Scientist: The surface in question belongs to a SUKH-3 domain containing protein, where helices, strands and loops bring hydrophobic and charged side chains together. The design meant to cover it is a 94-residue minibinder.

The target sequence is MTSPEEDFDRALRRAGWHPGRKVDISAYRTWYAAEGYEQHAAGETFLEEYGGLRFDESGPGVSVARQPFFIDPSRTGGEDELVAAWAENLGKNIVPLGDLEREMITFGMDEDGLIYLFAGFAKVKGANREGLKSLVLGIDGETLDG

The starting binder is GLTEEEVEERLKNLVDNGYGPYLLGKLRYVINKALKEAEEEGKEEEKKKVLDLLKSKKADALPNAAEVLAAAAKFSKEAKKFYEKYKKFAESLQ

Folding the sequences together gives this model.
Amino acid sequence: MTSPEEDFDRALRRAGWHPGRKVDISAYRTWYAAEGYEQHAAGETFLEEYGGLRFDESGPGVSVARQPFFIDPSRTGGEDELVAAWAENLGKNIVPLGDLEREMITFGMDEDGLIYLFAGFAKVKGANREGLKSLVLGIDGETLDG
Amino acid sequence: GLTEEEVEERLKNLVDNGYGPYLLGKLRYVINKALKEAEEEGKEEEKKKVLDLLKSKKADALPNAAEVLAAAAKFSKEAKKFYEKYKKFAESLQ
């Protein structure tokens, strides 16, 4: 039996992550500008480390099922009105980070680094690496109504 | 390709595995927005058709989701975009 942190590290490395990973985020910046998003430091830092990673984890998770997801903002085309509605509801600047369930569900990050899954409600997944861990391991979060 | 019934059956299995509430929430968001657009644009017949298809639905169920989306897609750009993703997703399930 392995610890949650060991399972998360293994999933990160399987997706292609390594300590010190830093990728060029120019394309993401261009895409955000074209889609009308106001970029923020938390999102840029996150994408420099994790941008482009695909997680193929599935099956039972810690408290919810794990589903495959991609960290790639450009996969969230057409979700701008949904993201903007949540940004306004929460009083936050939110940028999309990628998709879960093969483009069906968008997740994003506010300027404080907090990660959310969006539907007609939102699930708060945690900040930065902890939010990513929740997505990877299937850890549920607080539900916010719209 | 899959029939609407086969799409609904595969998506029902996702509800049973913990992600169904997200899909249901997203579906409701898209449909409610389409209904609001229809009301604002005076498209009463389109609005009524979507409402009639929804009459038997409950919060935790996905019956006829493809049919409801297809009806909304005839007048709502956001519903049309989501319907194309929804069909593609359902076709990718094993």
């Amino acid at each position: 039996m392995t610890s949650p942190e060991e399972d998360f590290d293994r999933a990160l490395r399987r997706a292609g992550w390594h300590p010190g990973r830093k990728v060029d985020i120019s394309a993401y910046r261009t895409w955000y500008a074209a889609e009308g998003y106001e970029q923020h430091a938390a999102g840029e830092t996150f994408l420099e480390e994790y941008g482009g990673l695909r997680f193929d984890e599935s099956g039972p998770g810690v408290s919810v099922a794990r589903q495959p997801f991609f960290i790639d903002p450009s996969r969230t085309g057409g979700e701008d009105e949904l993201v903007a509605a949540w940004a306004e509801n929460l009083g936050k600047n939110i940028v999309p980070l990628g998709d879960l369930e093969r483009e069906m569900i968008t997740f994003g990050m506010d300027e404080d680094g907090l990660i959310y899954l969006f539907a007609g409600f939102a699930k708060v997944k945690g900040a930065n690496r902890e939010g990513l861990k929740s997505l990877v391991l299937g850890i549920d979060g607080e539900t916010l109504d719209g | 390709g899959l029939t609407e019934e086969e799409v609904e059956e595969r998506l029902k299995n996702l509800v049973d595995n913990g992600y169904g509430p997200y899909l249901l929430g997203k579906l409701r968001y898209v449909i409610n927005k389409a209904l609001k657009e229809a009301e604002e644009e005076g498209k009463e017949e389109e609005k009524k058709k979507v409402l009639d298809l929804l009459k038997s639905k409950k919060a935790d169920a996905l019956p006829n989701a493809a049919e409801v989306l297809a009806a909304a897609a005839k007048f709502s750009k956001e519903a049309k975009k989501f319907y194309e993703k929804y069909k593609k997703f359902a076709e990718s399930l094993q």

Colleague: Every structure and every shift in binding here is computed, with none measured. The starting binder, our first lead, has no reliable placement on the target, so its contacts are unknown.

Scientist: Round one makes the replacements Y29M in binder helix 2 and K81L in helix 5. Is the variant expected to keep, gain or lose binding?

Colleague: Likely to lose binding. An aromatic ring and a positive charge give way to nonpolar chains, but the placement stays uncertain, so no contact explains the loss.

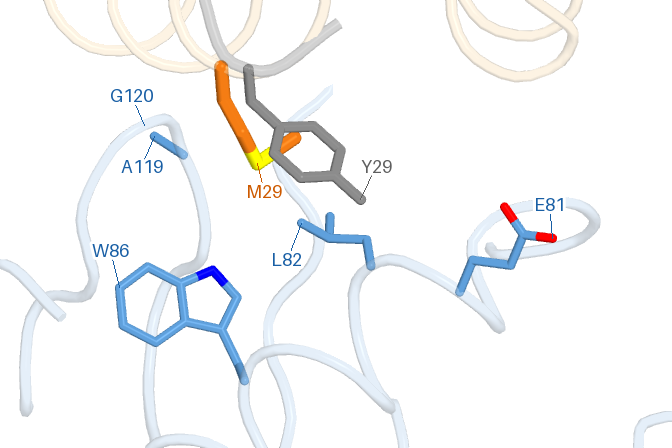
Y29M, with the old side chain gray, the new one orange, and target Glu81, Leu82, Trp86, Ala119 and Gly120 blue. In every panel, a dashed line is a polar contact in that particular model; the text follows the consensus of the predictions, so the two can differ.

Scientist: What's the binding outcome of Y19E, in a binder loop, with F89E in helix 5?

Colleague: A predicted reduction, again with no dependable structure. Trading two rings for acids may suit this glutamate-rich surface poorly.

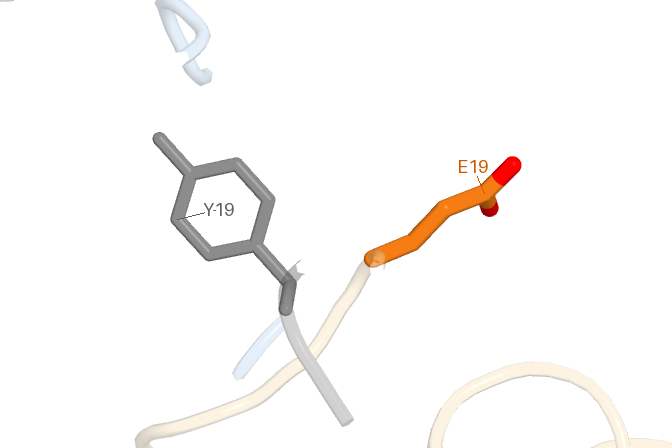
Y19E, with the old binder laid onto the new pose and no target residue near enough to draw.

Scientist: Is the variant with K26F and K33Y, both in helix 2, worse at binding than the current lead?

Colleague: Yes, it's predicted to be worse. Losing two positive charges could matter against an acidic target, though the docking is too uncertain to tell.

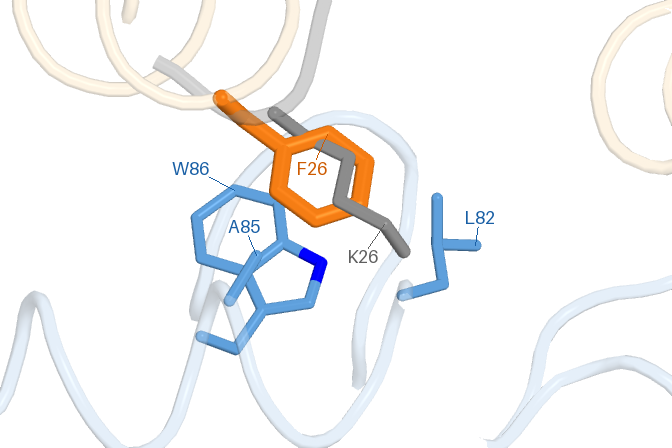
K26F near target Leu82, Ala85 and Trp86, with the old binder laid onto the new pose.

Scientist: Explain whether Y29H with K81L gains or loses affinity.

Colleague: It loses predicted affinity and finds no clear placement. Both this pair and the first remove binder Tyr29 and Lys81, so either position could be responsible.

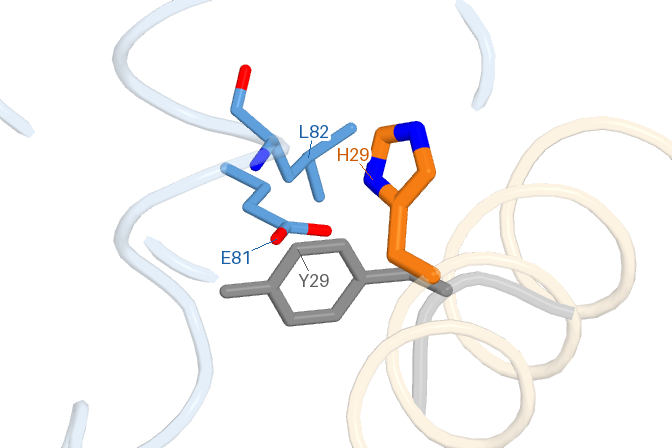
Y29H near target Glu81 and Leu82, with the old binder superposed on the new pose.

Scientist: We're deciding what to keep, so should A61D, in a binder loop, bind worse than the current lead?

Colleague: Yes, worse is the expectation. A methyl group becomes an acidic side chain, with no trustworthy contacts to show why that matters.

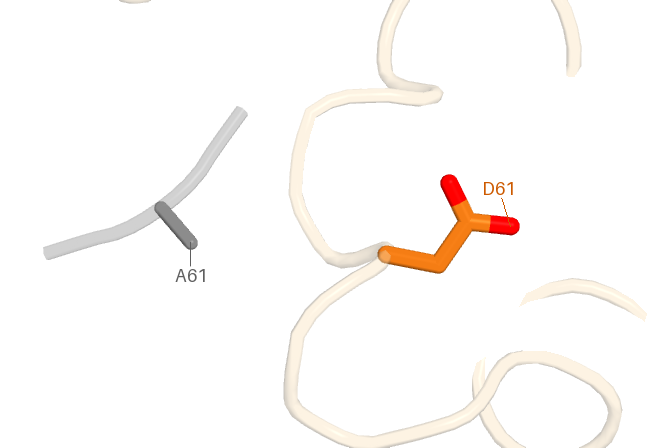
A61D, with the old binder overlaid on the new pose and no target residue within drawing range.

Scientist: Would P21L, in the loop before helix 2, and Y22R, in that helix, together keep, gain or lose binding?

Colleague: They're expected to lose binding. The binder gives up a rigid proline and an aromatic ring at once, and the unsettled structure can't separate their effects.

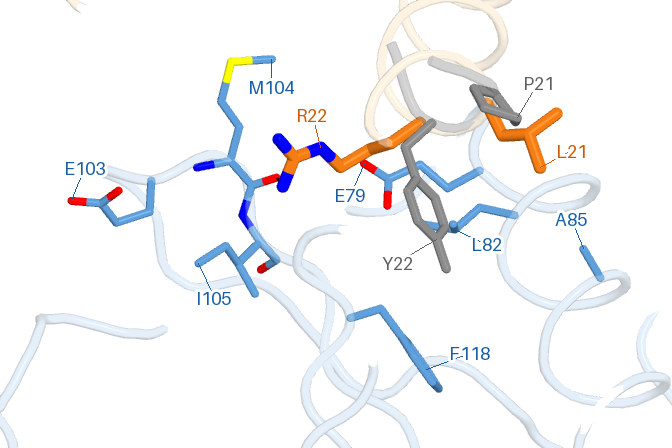
Y22R and P21L near target Glu79, Leu82, Ala85, Glu103, Met104, Ile105 and Phe118, with the old binder laid onto the new pose.

Scientist: What does L93K, in the binder's tail, do to binding?

Colleague: It reduces predicted binding. A hydrophobic side chain turns positive, but with the placement unresolved, the cause is open.

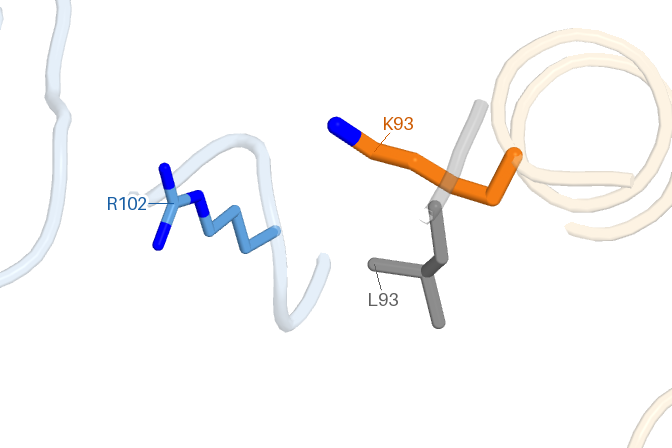
L93K beside target Arg102.

Scientist: Is K26H with Y29F, both in helix 2, worse than the current lead?

Colleague: Yes, it's modelled as worse, still without a firm placement. The pair removes a dependable positive charge and a hydroxyl, and either might matter. No replacement so far is carried forward.

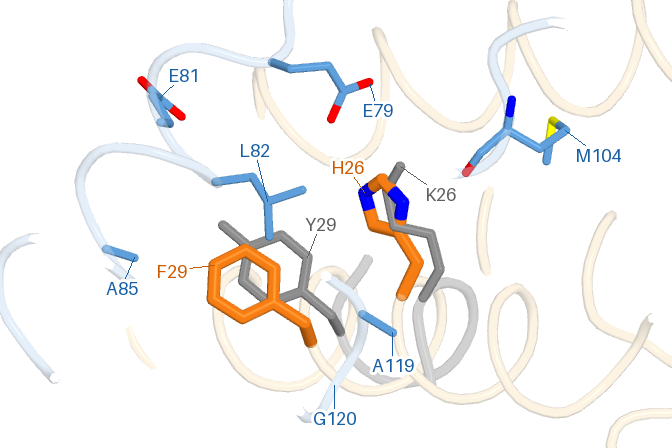
K26H and Y29F with target Glu79, Glu81, Leu82, Ala85, Met104, Ala119 and Gly120.

Scientist: Does Y19W, enlarging the ring in that binder loop, gain or lose affinity?

Colleague: Neither; predicted affinity is about the same. Binder Trp19 rests against target Gln67 and Glu101 and hydrogen-bonds to the latter. An aromatic exchange seems tolerated here, but the starting binder remains the current lead.

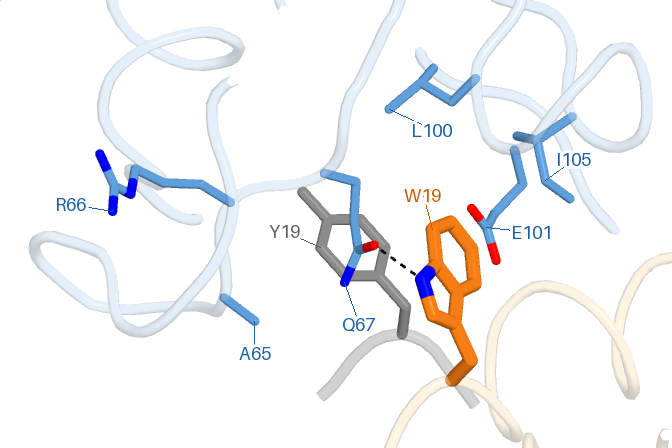
Y19W with target Ala65, Arg66, Gln67, Leu100, Glu101 and Ile105.

Scientist: This round combines G25P in helix 2 with Y86F in helix 5, where neither old residue has known contacts. Should it bind worse than the current lead?

Colleague: No, it's predicted to bind better, and both replacements are kept. Binder Pro25 lies against target Phe121, and binder Phe86 against target Met104. Proline offers a nonpolar ring that glycine lacks, and phenylalanine suits methionine's greasy chain, but this round can't divide the credit.

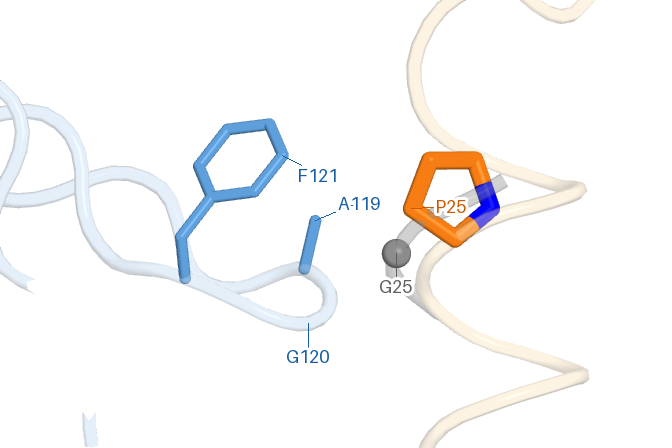
G25P with target Ala119, Gly120 and Phe121.

Scientist: Binder Lys33, in helix 2, makes no consistent contact with the target. Is K33R expected to keep, gain or lose binding?

Colleague: Likely to gain a great deal, and it joins the current lead. Yet Arg33 only grazes target Glu81, Leu82 and Ala85. Its broad charged group may complement the nearby acid, but such light contact doesn't explain so large a gain.

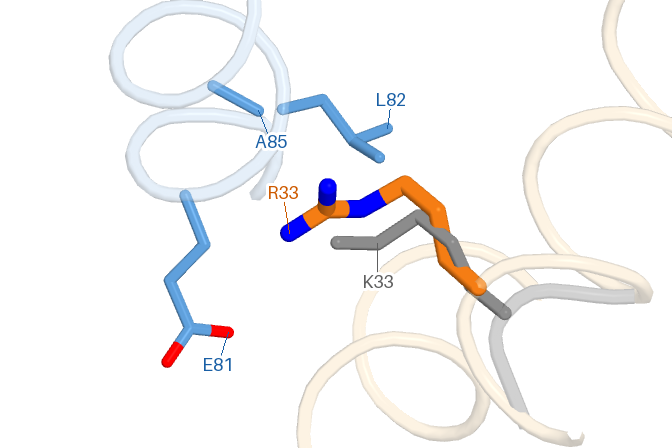
K33R with target Glu81, Leu82 and Ala85.

Scientist: Binder Phe86 sits against target Met104. What's the outcome of restoring tyrosine with F86Y?

Colleague: A large predicted reduction, so phenylalanine stays. Tyr86 still meets Met104, but binder Tyr22 loses target Leu100, and binder Val30 and Glu78 both lose target Leu82. This isolates position 86: the hydroxyl may be awkward to bury, shifting the binder enough to loosen contacts elsewhere.

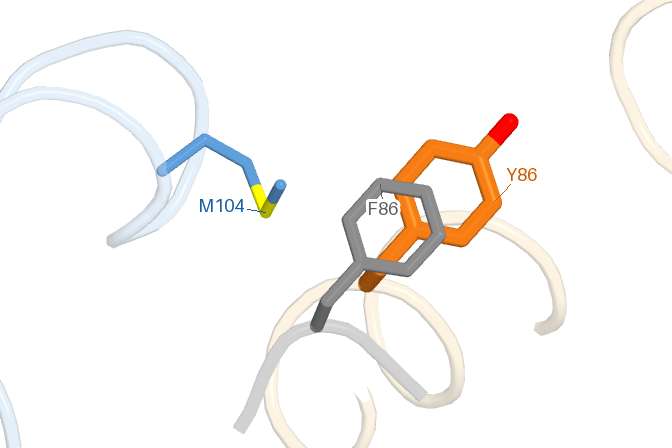
F86Y beside target Met104.

Scientist: Binder Tyr29 covers target Leu82, Trp86 and Gly120, while binder Asn64, in helix 4, has no lasting target contact. Is Y29F with N64A worse than the current lead?

Colleague: Yes, it's computed to be worse, and is dropped. Phe29 keeps the same partners, and Ala64 stays out of the interface. Binder Leu23 gains contact with target Met104, and binder Lys85 gains packing and a hydrogen bond with target Glu103. However, binder Tyr19 loses target Arg102, and binder Tyr22 loses its packing and backbone hydrogen bond with Glu103. That rearrangement may be the cost, and either replacement could cause it.

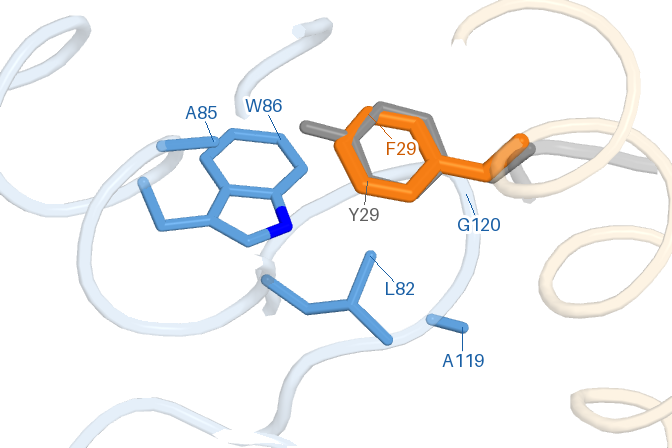
Y29F with target Leu82, Ala85, Trp86, Ala119 and Gly120.

Scientist: Pro21, in the binder loop before helix 2, just brushes target Glu103. Explain whether P21E gains or loses affinity.

Colleague: It gains predicted affinity and is carried forward. The backbone of Glu21 hydrogen-bonds to Glu103, and binder Phe82 picks up contact with target Leu82. Proline has no backbone amide hydrogen to donate, so the benefit probably comes from supplying one, more than from the acidic side chain. Leucine could also supply it, but the earlier P21L came with Y22R, which may have masked any benefit.

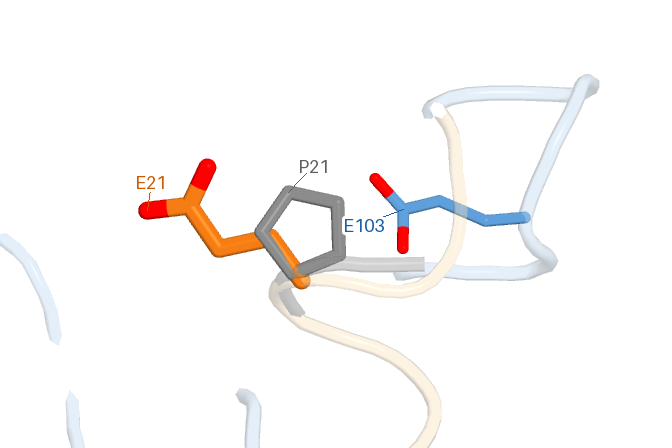
P21E beside target Glu103.

Scientist: Binder Phe82, in helix 5, nestles among target Glu79, Leu82 and Met104. Should F82R bind worse than the current lead?

Colleague: Yes, far worse in the prediction, so it's set aside. The binder no longer has a reliable placement. Even with an acid nearby, arginine presumably can't substitute for a nonpolar ring against leucine and methionine.

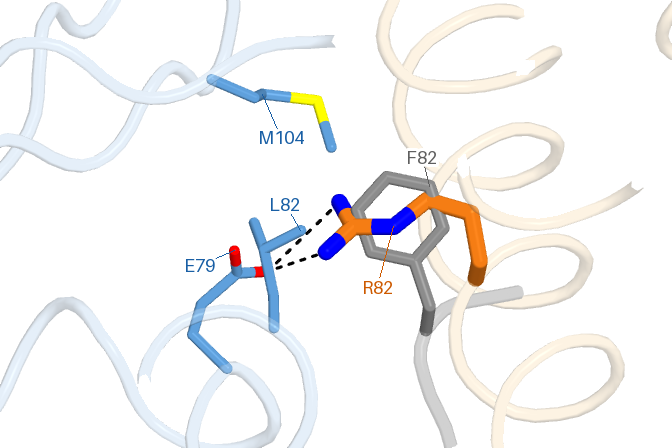
F82R with target Glu79, Leu82 and Met104.

Scientist: Binder Lys85, also in helix 5, hydrogen-bonds to the backbone of target Arg75 and Gly77, lies along target Glu79 and Met104, and forms a salt bridge with Glu79. Would K85I keep, gain or lose binding?

Colleague: It's expected to lose heavily, so lysine stays. The docking becomes uncertain. Isoleucine can make neither the salt bridge nor those hydrogen bonds, which likely accounts for the loss.

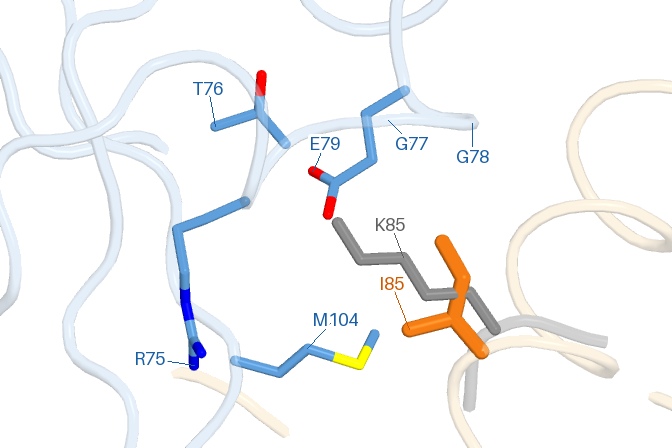
K85I near target Arg75, Thr76, Gly77, Gly78, Glu79 and Met104, with the variant laid onto the earlier design's pose.

Scientist: Further along that helix, binder Phe89 presses against target Arg102, Glu103 and Met104. What's the binding outcome of F89L?

Colleague: A large predicted reduction, and it isn't kept. Leu89 reaches Arg102 and Met104 but not Glu103. Binder Gly20 also loses its backbone hydrogen bond to Glu103, and binder Val30 and Glu78 come away from target Leu82. Hydrophobicity alone seems insufficient here; the ring's breadth probably helps seat the binder.

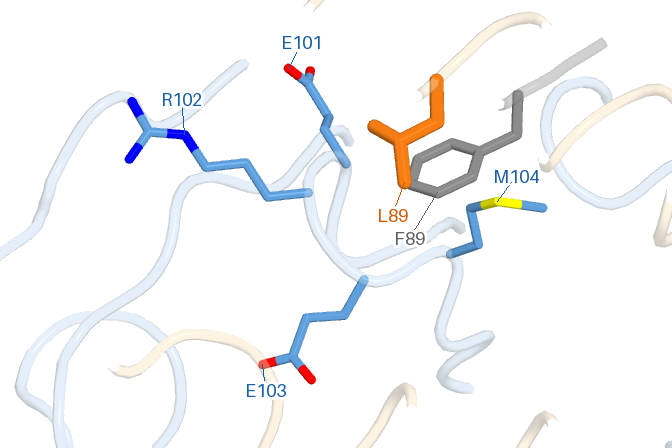
F89L with target Glu101, Arg102, Glu103 and Met104.

Scientist: Which design is best overall?

Colleague: The one carrying P21E, G25P, K33R and Y86F. It's predicted to bind far better than the start, with a confidently modelled interface.

Its sequence is GLTEEEVEERLKNLVDNGYGEYLLPKLRYVINRALKEAEEEGKEEEKKKVLDLLKSKKADALPNAAEVLAAAAKFSKEAKKFYEKFKKFAESLQ

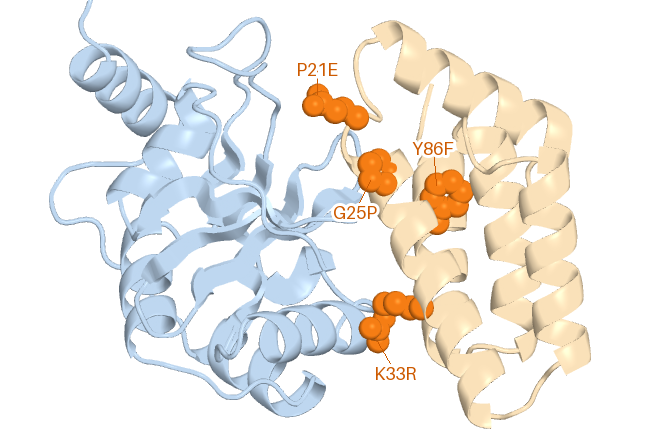
The final complex, with the target pale blue, the binder pale orange and side chains that differ from the start as orange spheres.

Scientist: So what does this target want from a binder?

Colleague: The predictions favor phenylalanines at binder positions 82, 86 and 89, gathered around target Met104. Binder helix 2 extends that nonpolar cover: Tyr22 lies across target Leu100, Ile105 and Leu117, Pro25 meets target Phe121, and Tyr29 and Val30 meet target Leu82.

Around that core, they favor positive side chains facing acids, with binder Lys26 and Lys85 pairing with target Glu79, and binder Lys81 with target Asp80 and Glu81. Target Glu103 takes hydrogen bonds from the backbone of binder residues 20 to 23, which argues against proline at 21. Arginine is favored at binder position 33, though the contacts don't show why.

The clearest things to avoid, by these predictions, are arginine at binder position 82, a nonpolar replacement for Lys85, a hydroxyl on the ring at 86 and a smaller side chain at 89.